The target was a TlpA family protein disulfide reductase from Acidobacteriota, a member of the thioredoxin-like proteins. Its binding site combined a tryptophan-bearing loop, an acidic patch and a largely hydrophobic pocket, and the binder was a nanobody. All structures and binding effects described here were computed, and would need to be confirmed by experiment.

Target sequence: MHHQEGEESLVRYLALATAVVLAACSSSGPRLIPLDAAGYSKLIADHKGQILLVDFWATWCEPCLKELPELARLQKRLPGRFKLLAISADEPEQEGEAVKVLLKSGLTPPFFIKRPGEDDAFIRTVDPVWSGALPAVFLYDRQGRRLRSFIGETQTSVIEAALAELR

Starting nanobody: QVQLQESGGGLVQPGGSLRLSCAASGFVSSIAIERWYRQAPGEEREFVAFIINYEGKTNYADSVKGRFTISRDNGKNTLYLQMNSLKPEDTAVYFCVARQNFVGRSWGQGTQVTVSS

Structure prediction before any mutation:
């Protein structure tokens, strides 16, 4: 009786743990992390030591949808050279579609979205001369300094060349 | 800068229909997405419908699906909301909104829709 109970309890525990892990991974899925200006500044600071490409996009931005998979492929081809962070301009009712686009493009979490409101403060924190035009990619060095801005449709080869100059 | 002007609101009986228009003027060369929102007295603004202009994809709040249709006439730069089977719960000020960039939204002044018997 003690031997049987111990073995069944351990087996049920392992099965439950496995089911919980699988259910958690499949049931919740990735979500977009909301960012305000302070959150953006913290995001950049938390990635010091890495070269960053920060991509601003939206599900309604056709050239953004063409660029995202190209940047994801570049990151995969150059492992460890930079980190790609994607920040969506979408409204909350579009969050599910935004997640689907990001996953289909080959990006992996974490994913981000601008929190509604305080647009001027957010722009000043990212780049005070940026009009908010999309697509937009910002390149940060390992010290968190913004080195380059790529506003509008930009060939991935131009961005890759800029990354190569950092080494 | 885009300017938006709604029209077509009014008083209608339950079960009736209205068509709202939102005319865009000024600089409009890159409007990418347009929305209808509504706000009832004492409530927060709520989403009604959107249309993504380059592909015509639409979406609706659950409360209006099957009754409301969003559409756009690109030649006239005009957004529409066809509202059928109206209910007293649809009573609100309706606003159109346009997005072109990462930040910034262009809002209309709103048009009143009142559904009462």
């Amino acid at each position: 009786m003690h031997h049987q109970e111990g073995e069944e309890s351990l087996v049920r525990y392992l099965a439950l743990a496995t089911a919980v892990v699988l259910a958690a991974c499949s049931s919740s899925g990735p979500r977009l992390i909301p960012l305000d200006a302070a959150g953006y500044s913290k995001l950049i600071a938390d990635h010091k030591g890495q070269i960053l490409l920060v991509d601003f996009w939206a599900t309604w931005c056709e050239p953004c949808l063409k660029e995202l998979p190209e940047l994801a492929r570049l990151q995969k081809r150059l492992p460890g050279r930079f980190k790609l962070l994607a920040i969506s301009a979408d409204e909350p009712e579009q969050e599910g579609e935004a997640v689907k686009v990001l996953l289909k493009s080959g990006l992996t979490p974490p994913f981000f979205i601008k929190r509604p409101g305080e647009d001027d403060a957010f722009i000043r924190t990212v780049d005070p001369v940026w009009s908010g035009a999309l697509p937009a990619v910002f390149l940060y060095d390992r010290q968190g300094r913004r080195l380059r801005s790529f506003i509008g449709e930009t060939q991935t080869s131009v961005i890759e060349a800029a990354l190569a100059e950092l080494r | 800068q885009v300017q938006l002007q709604e029209s077509g609101g009014g008083l209608v009986q339950p079960g009736g229909s209205l068509r709202l228009s939102c005319a865009a003027s000024g600089f409009v060369s890159s409007i990418a997405i347009e929305r209808w929102y509504r706000q009832a007295p004492g409530e927060e603004r709520e989403f009604v419908a959107f249309i993504i202009n380059y592909e015509g994809k639409t979406n609706y709040a659950d409360s209006v699906k099957g009754r409301f249709t969003i559409s756009r006439d690109n030649g006239k730069n005009t957004l529409y909301l066809q509202m059928n089977s109206l209910k007293p719960e649809d009573t609100a000020v309706y606003f159109c909104v346009a997005r072109q960039n990462f930040v910034g939204r262009s809002w209309g002044q709103g048009t009143q829709v009142t559904v009462s018997s």

Residues were numbered sequentially along each chain, not by an antibody scheme. The nanobody's three binding loops, CDR1 to CDR3, surrounded target Trp60 with Ile33, Ile52, Tyr54 and Arg99. Its basic side chains faced the acidic patch of target Glu91, Glu93 and Glu97, while its Phe102 entered the pocket. Each variant was compared with the template, meaning the best design so far.

The first variant combined K57Y in CDR2 with F102M and G104S in CDR3. Lys57 had formed a salt bridge with target Glu97, Phe102 had touched pocket residues including Phe56, Ile87 and Trp130, and the Gly104 backbone had hydrogen-bonded to target Asp119. The modelled interaction became much weaker. Tyr57 reached target Lys104 and Met102 stayed in the pocket, but Ser104 made no steady contact. The nanobody also shifted, taking Ile33, Ile52 and Tyr54 off target Trp60. That rearrangement may explain the loss, though no single change could be blamed.

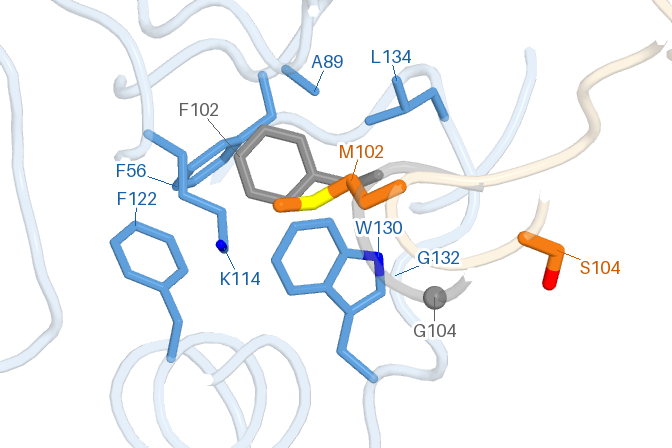
F102M and G104S are shown near target Phe56, Phe122 and Trp130, with old side chains in gray, new ones in orange and target residues in blue. Dashes in these pictures mark polar contacts in a single prediction; some don't hold up in repeat predictions, and the text doesn't count them.

I33K placed a lysine in CDR1 where isoleucine had rested against target Trp60. This variant was a far poorer predicted binder, with no reliable placement on the target. A charged, flexible side chain was probably a poor substitute for a compact hydrophobic one beside the indole ring.

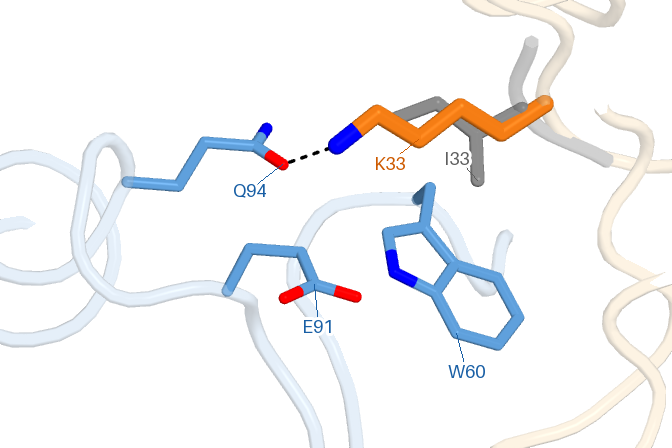
I33K is shown with target Trp60, Glu91 and Gln94.

F50H and Y54R replaced aromatic residues in CDR2. Phe50 had lain against target Glu93 and Gln94, and Tyr54 against target Trp60 and Glu62. The predicted effect was strongly negative, and the binding geometry was uncertain. Arginine might seem suited to a nearby glutamate, but broad ring contacts may have mattered more at one or both positions.

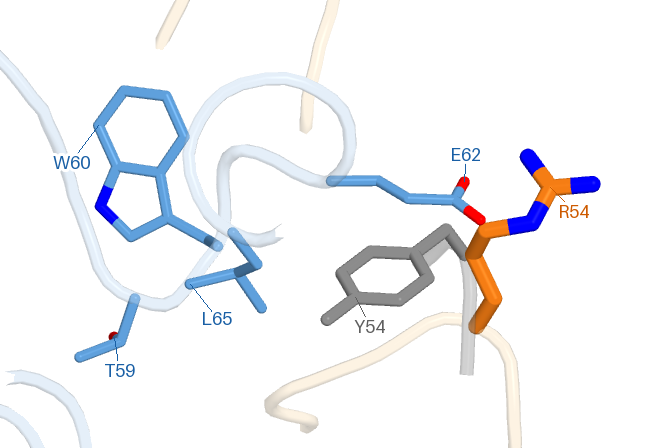
Y54R is shown near target Thr59, Trp60, Glu62 and Leu65, with the variant laid onto the template's pose.

The next variant carried A32K in CDR1 and F102I and R105K in CDR3. Ala32 had only grazed target Trp60, Phe102 had occupied the pocket, and Arg105 had paired with target Glu91. The modelled interaction grew stronger, and this variant became the template. Lys32 now lay against Trp60, plausibly through its methylene chain, and Lys105 preserved the salt bridge. Ile102 gave up target Phe56, Ile87 and Phe122, but gained Ile123 and kept the backbone hydrogen bond to Gly132. Binder Tyr54 also gained a hydrogen bond to the target's Thr59 backbone. Fuller coverage of Trp60 may have helped, although the changes were not tested separately.

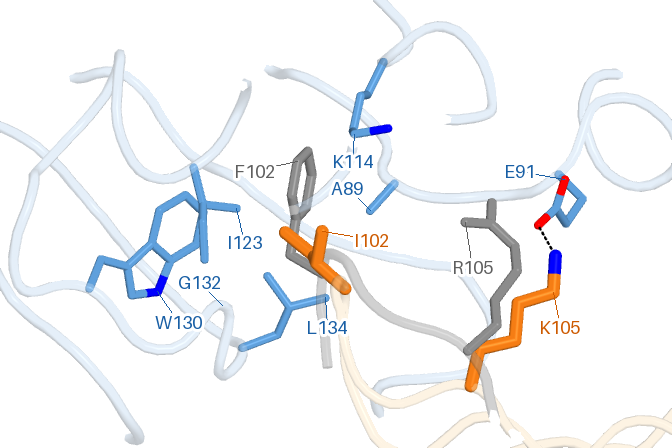
F102I and R105K are shown with target Glu91, Ile123, Trp130 and Gly132.

N101Y introduced a ring into CDR3, where Asn101 had touched target Gly132. The result was a much poorer predicted binder whose position could not be settled. Asn101 adjoined the residue that paired with the target's backbone, so there may have been little room for tyrosine.

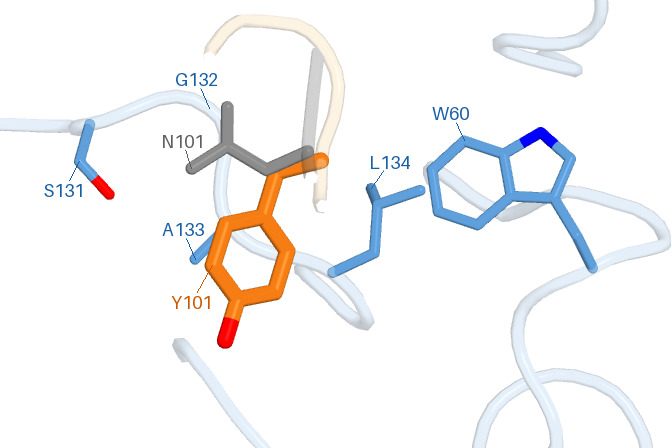
N101Y is shown beside target Trp60 and the loop from Ser131 to Leu134.

N101F was then combined with R35S in CDR1. Asn101 had met target Gly132, while Arg35 had touched target Glu91, formed a salt bridge with Glu93 and hydrogen-bonded to Gln94. Predicted binding weakened sharply, and no dependable complex emerged. Serine lacks the reach and charge of arginine, and phenylalanine could have crowded the target loop, so either change might have been responsible.

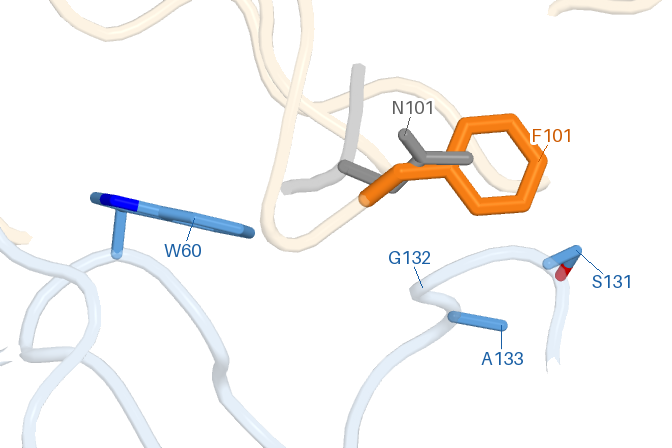
N101F is shown with target Trp60, Ser131, Gly132 and Ala133.

Another variant joined K57F to the CDR3 changes R99Q and V103T. Lys57 had paired with target Glu97, Arg99 had touched target Trp60 and paired with Glu91, and Val103 had contacted target Asp119, Asp120 and Ile123. Together they had a large negative predicted effect. Without a trustworthy structure, the loss of positive charge could not be distinguished from the added polarity at position 103.

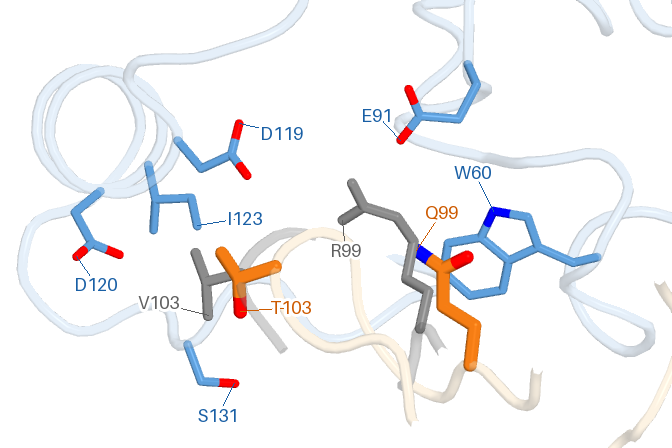
V103T and R99Q are shown with target Trp60, Glu91, Asp119, Asp120 and Ile123.

N101K and V103T altered the residues on either side of binder Ile102, which had touched target Gly132 and the helix bearing target Ile123, respectively. This was a far poorer predicted binder, again without a well-defined placement. Lysine may have been too long for position 101. Threonine resembles valine in shape, but its hydroxyl may have been unfavorable beside Ile123.

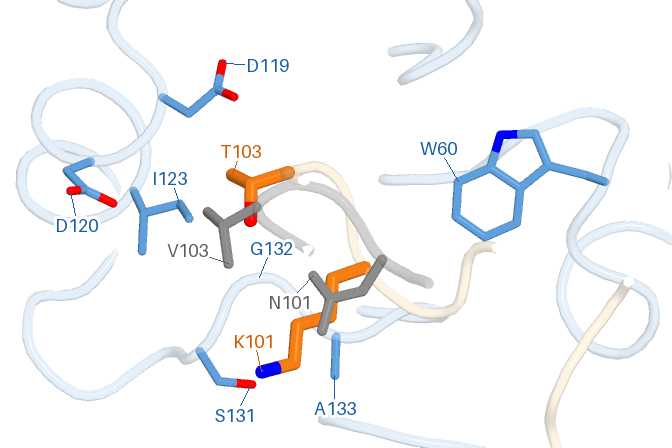
N101K and V103T are shown with target Asp119, Ile123, Ser131 and Gly132.

R99Q was next made alone, replacing the arginine that had contacted target Trp60 and formed a salt bridge with Glu91. The predicted effect was positive, and the change was carried into the template. Gln99 kept the tryptophan contact and lost the salt bridge, while binder Lys105 now paired with target Asp119 as well as Glu91. With binder Arg35 and Lys105 already beside Glu91, another positive charge may have been unnecessary. The earlier loss with R99Q therefore probably arose from its companion changes or from the combination.

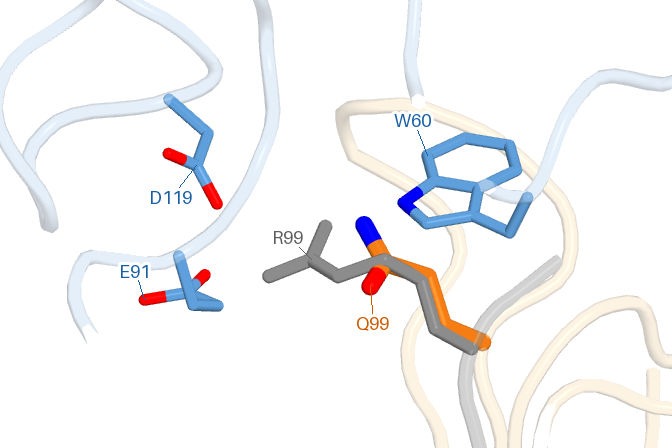
R99Q is shown with target Trp60, Glu91 and Asp119.

K32W, Y54I and V103M altered all three loops. Lys32 had touched target Trp60, Tyr54 had engaged target Thr59, Trp60 and Glu62, and Val103 had rested on target Asp119, Asp120 and Ile123. The modelled interaction was much weaker. Trp32 reached target Cys61 as well as Trp60, and Met103 traded the aspartates for target Lys114 and Phe122, but Ile54 held no stable contact. Losing the ring at position 54 was a plausible cause, though not an isolated one.

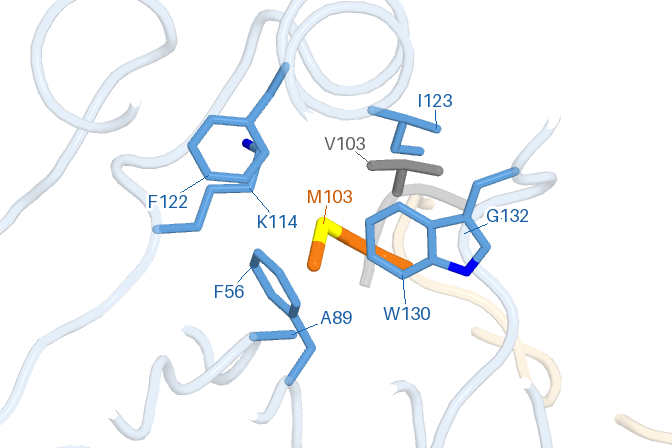
V103M is shown near target Lys114, Phe122 and Ile123, with the old binder laid onto the new pose.

K57L removed the charge from the CDR2 residue that had paired with target Glu97. Predicted binding was essentially unchanged, and the template kept its lysine. Leu57 still touched Glu97, suggesting that the salt bridge contributed little overall, as is common when water competes for charged groups.

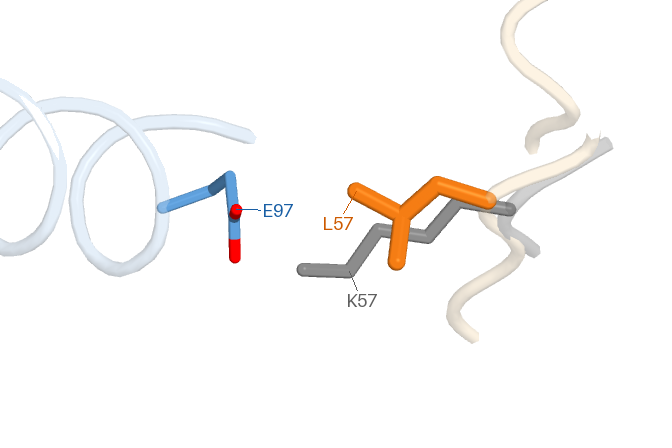
K57L is shown beside target Glu97.

I102L moved the branch point of the side chain in the pocket, where isoleucine had touched target residues including Ile123, Trp130 and Leu134. The predicted effect was neutral, so Ile102 stayed. Leu102 lost target Leu134, gained Asp119 and retained the backbone bond to Gly132. The pocket apparently accommodated either aliphatic shape.

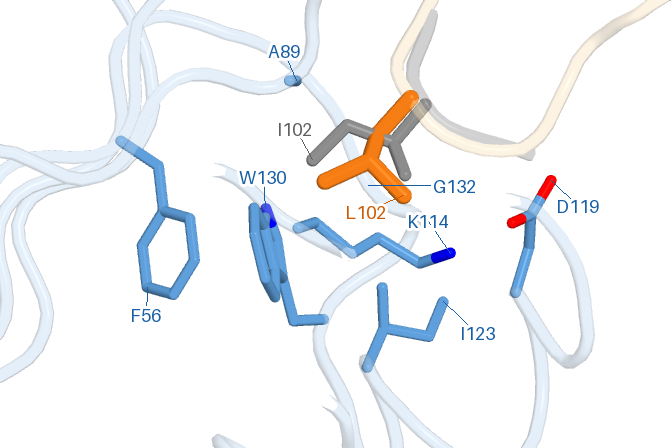
I102L is shown with target Ala89, Asp119, Ile123, Trp130 and Gly132.

N53A, Y54F and K57L were made together in CDR2. Asn53 had made no lasting contact, Tyr54 had met target Thr59, Trp60 and Glu62, and Lys57 had paired with target Glu97. A much poorer predicted binder resulted. Ala53 now touched target Glu62, Phe54 touched only target Leu65, and Leu57 moved to target Lys100, while binder Lys32 and Ile33 left Trp60. Because K57L alone had been neutral, this rearrangement probably involved one or both of the other changes.

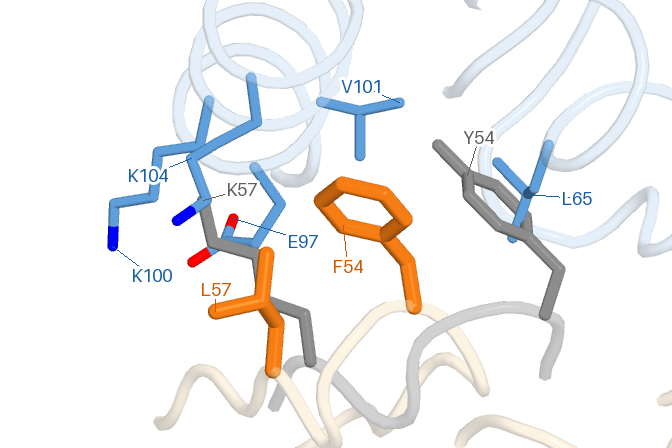
Y54F and K57L are shown near target Leu65, Glu97 and Lys100, with the old binder laid onto the new pose.

I33Y and N101Q enlarged residues that had contacted target Trp60 and Gly132, respectively. The modelled interaction weakened greatly. Tyr33 kept Trp60 and reached target Gln94, and Gln101 hydrogen-bonded to the backbone of target Leu134. However, binder Ile102 lost its backbone bond to Gly132, and binder Arg35 exchanged its bonds to target Glu93 and Gln94 for a salt bridge with Glu91. The new contacts seemed to have displaced more valuable ones.

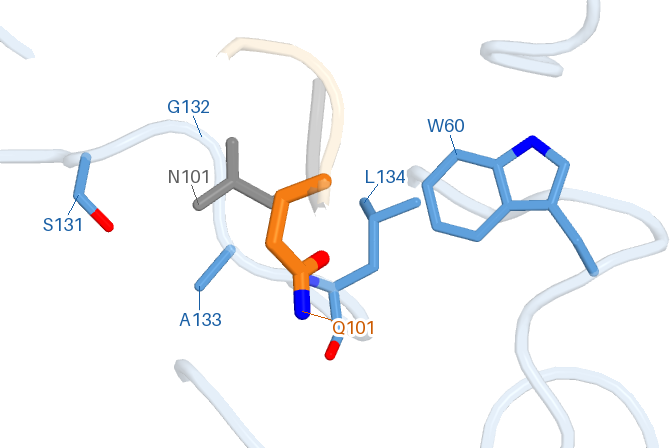
N101Q is shown with target Gly132, Ala133 and Leu134.

R35K, Y54G and Q100M followed. Arg35 had engaged target Glu91, Glu93 and Gln94, Tyr54 had lain along target Thr59, Trp60 and Glu62, and Gln100 in CDR3 had merely brushed Trp60. Their predicted effect was strongly negative. Lys35 retained the bonds to Glu93 and Gln94 but lost Glu91, Gly54 had no steady contact, and Met100 remained peripheral. Removal of the ring at position 54 was again a likely contributor, perhaps compounded by the flexibility of glycine.

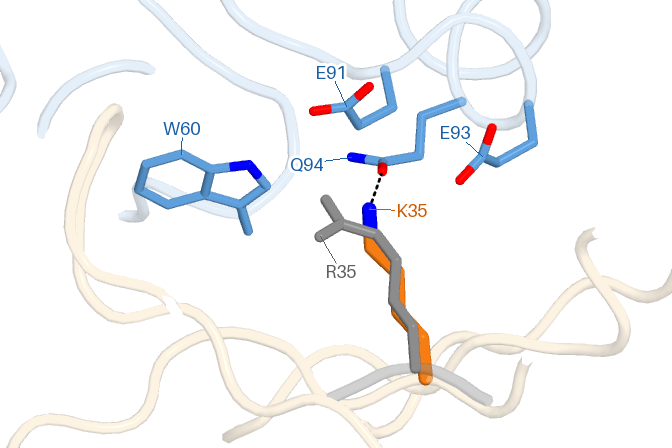
R35K is shown with target Trp60, Glu91, Glu93 and Gln94.

I52P put proline into CDR2 in place of an isoleucine that had leaned on target Trp60. The variant was a far poorer predicted binder and could not be placed with confidence. Proline restricts the backbone and lacks an amide hydrogen, so it may have distorted the loop as well as altering the contact.

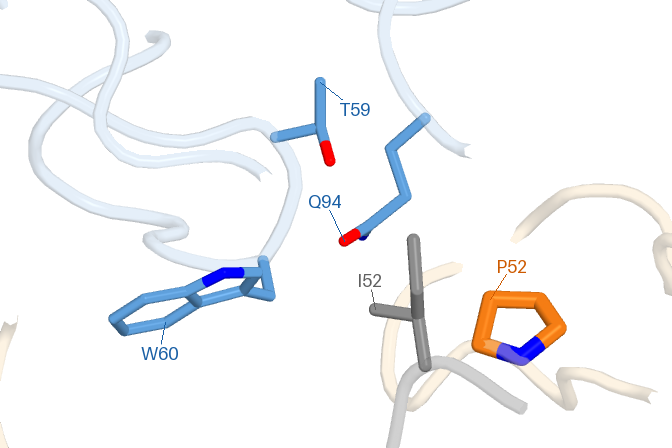
I52P is shown near target Thr59, Trp60 and Gln94, with the variant laid onto the template's pose.

F50Y and Y54F added a hydroxyl to one CDR2 ring and removed it from another. Phe50 had touched target Glu93 and Gln94, while Tyr54 had touched target Trp60 and Glu62 and hydrogen-bonded to Thr59. The modelled interaction became stronger, and both changes entered the template. Tyr50 kept the same partners. Phe54 lost the hydrogen bond but retained Trp60 and Glu62 and added target Leu65, suggesting that the ring mattered more than its hydroxyl. Neither change could be credited alone, but the result cast suspicion on N53A, or its combination with the others, in the earlier variant containing Y54F.

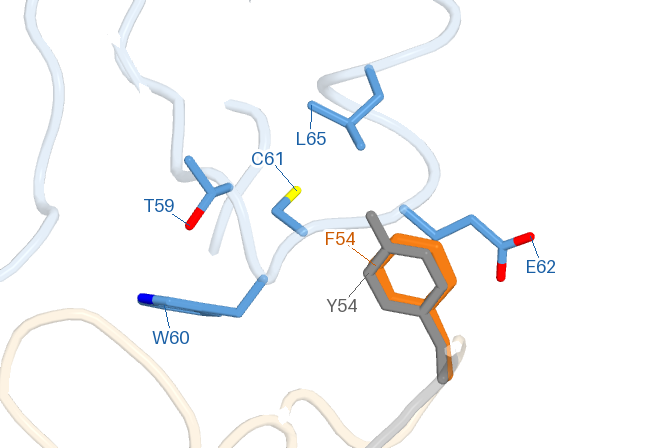
Y54F is shown with target Thr59, Trp60, Glu62 and Leu65.

This variant was the best overall, a far better predicted binder than the starting nanobody, with a confidently modelled interface. It carried A32K, F50Y, Y54F, R99Q, F102I and R105K.

Final nanobody: QVQLQESGGGLVQPGGSLRLSCAASGFVSSIKIERWYRQAPGEEREFVAYIINFEGKTNYADSVKGRFTISRDNGKNTLYLQMNSLKPEDTAVYFCVAQQNIVGKSWGQGTQVTVSS

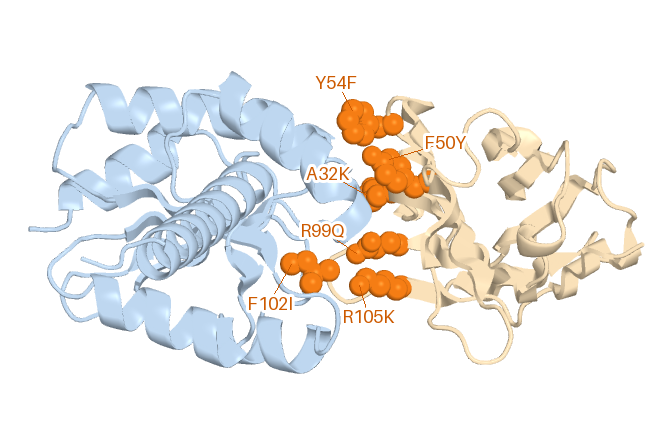
The final complex is shown with the target in pale blue, the binder in pale orange and the side chains that differ from the start as orange spheres.

The predictions favored a binder that enclosed target Trp60, using isoleucines at positions 33 and 52, an aromatic ring at 54, and the side chains of Lys32 and Gln99. In the pocket, they favored isoleucine or leucine at binder position 102, with its backbone bonded to target Gly132 and with the compact Asn101 and Val103 on either side. Against the target's acidic residues, they favored Arg35 and Lys105, supported by an aromatic residue at 50 and by framework Tyr37 and Phe47 at target Glu93. Positive charge was not needed everywhere, since leucine served as well as lysine at 57 and glutamine was preferred to arginine at 99.

The clearest changes to avoid, each unfavorable on its own in the models, were lysine at 33, proline at 52 and tyrosine at 101. Other enlargements at 101, nonaromatic residues at 54 and replacements of Arg35 or Val103 appeared only in much poorer predicted binders, although always alongside other changes.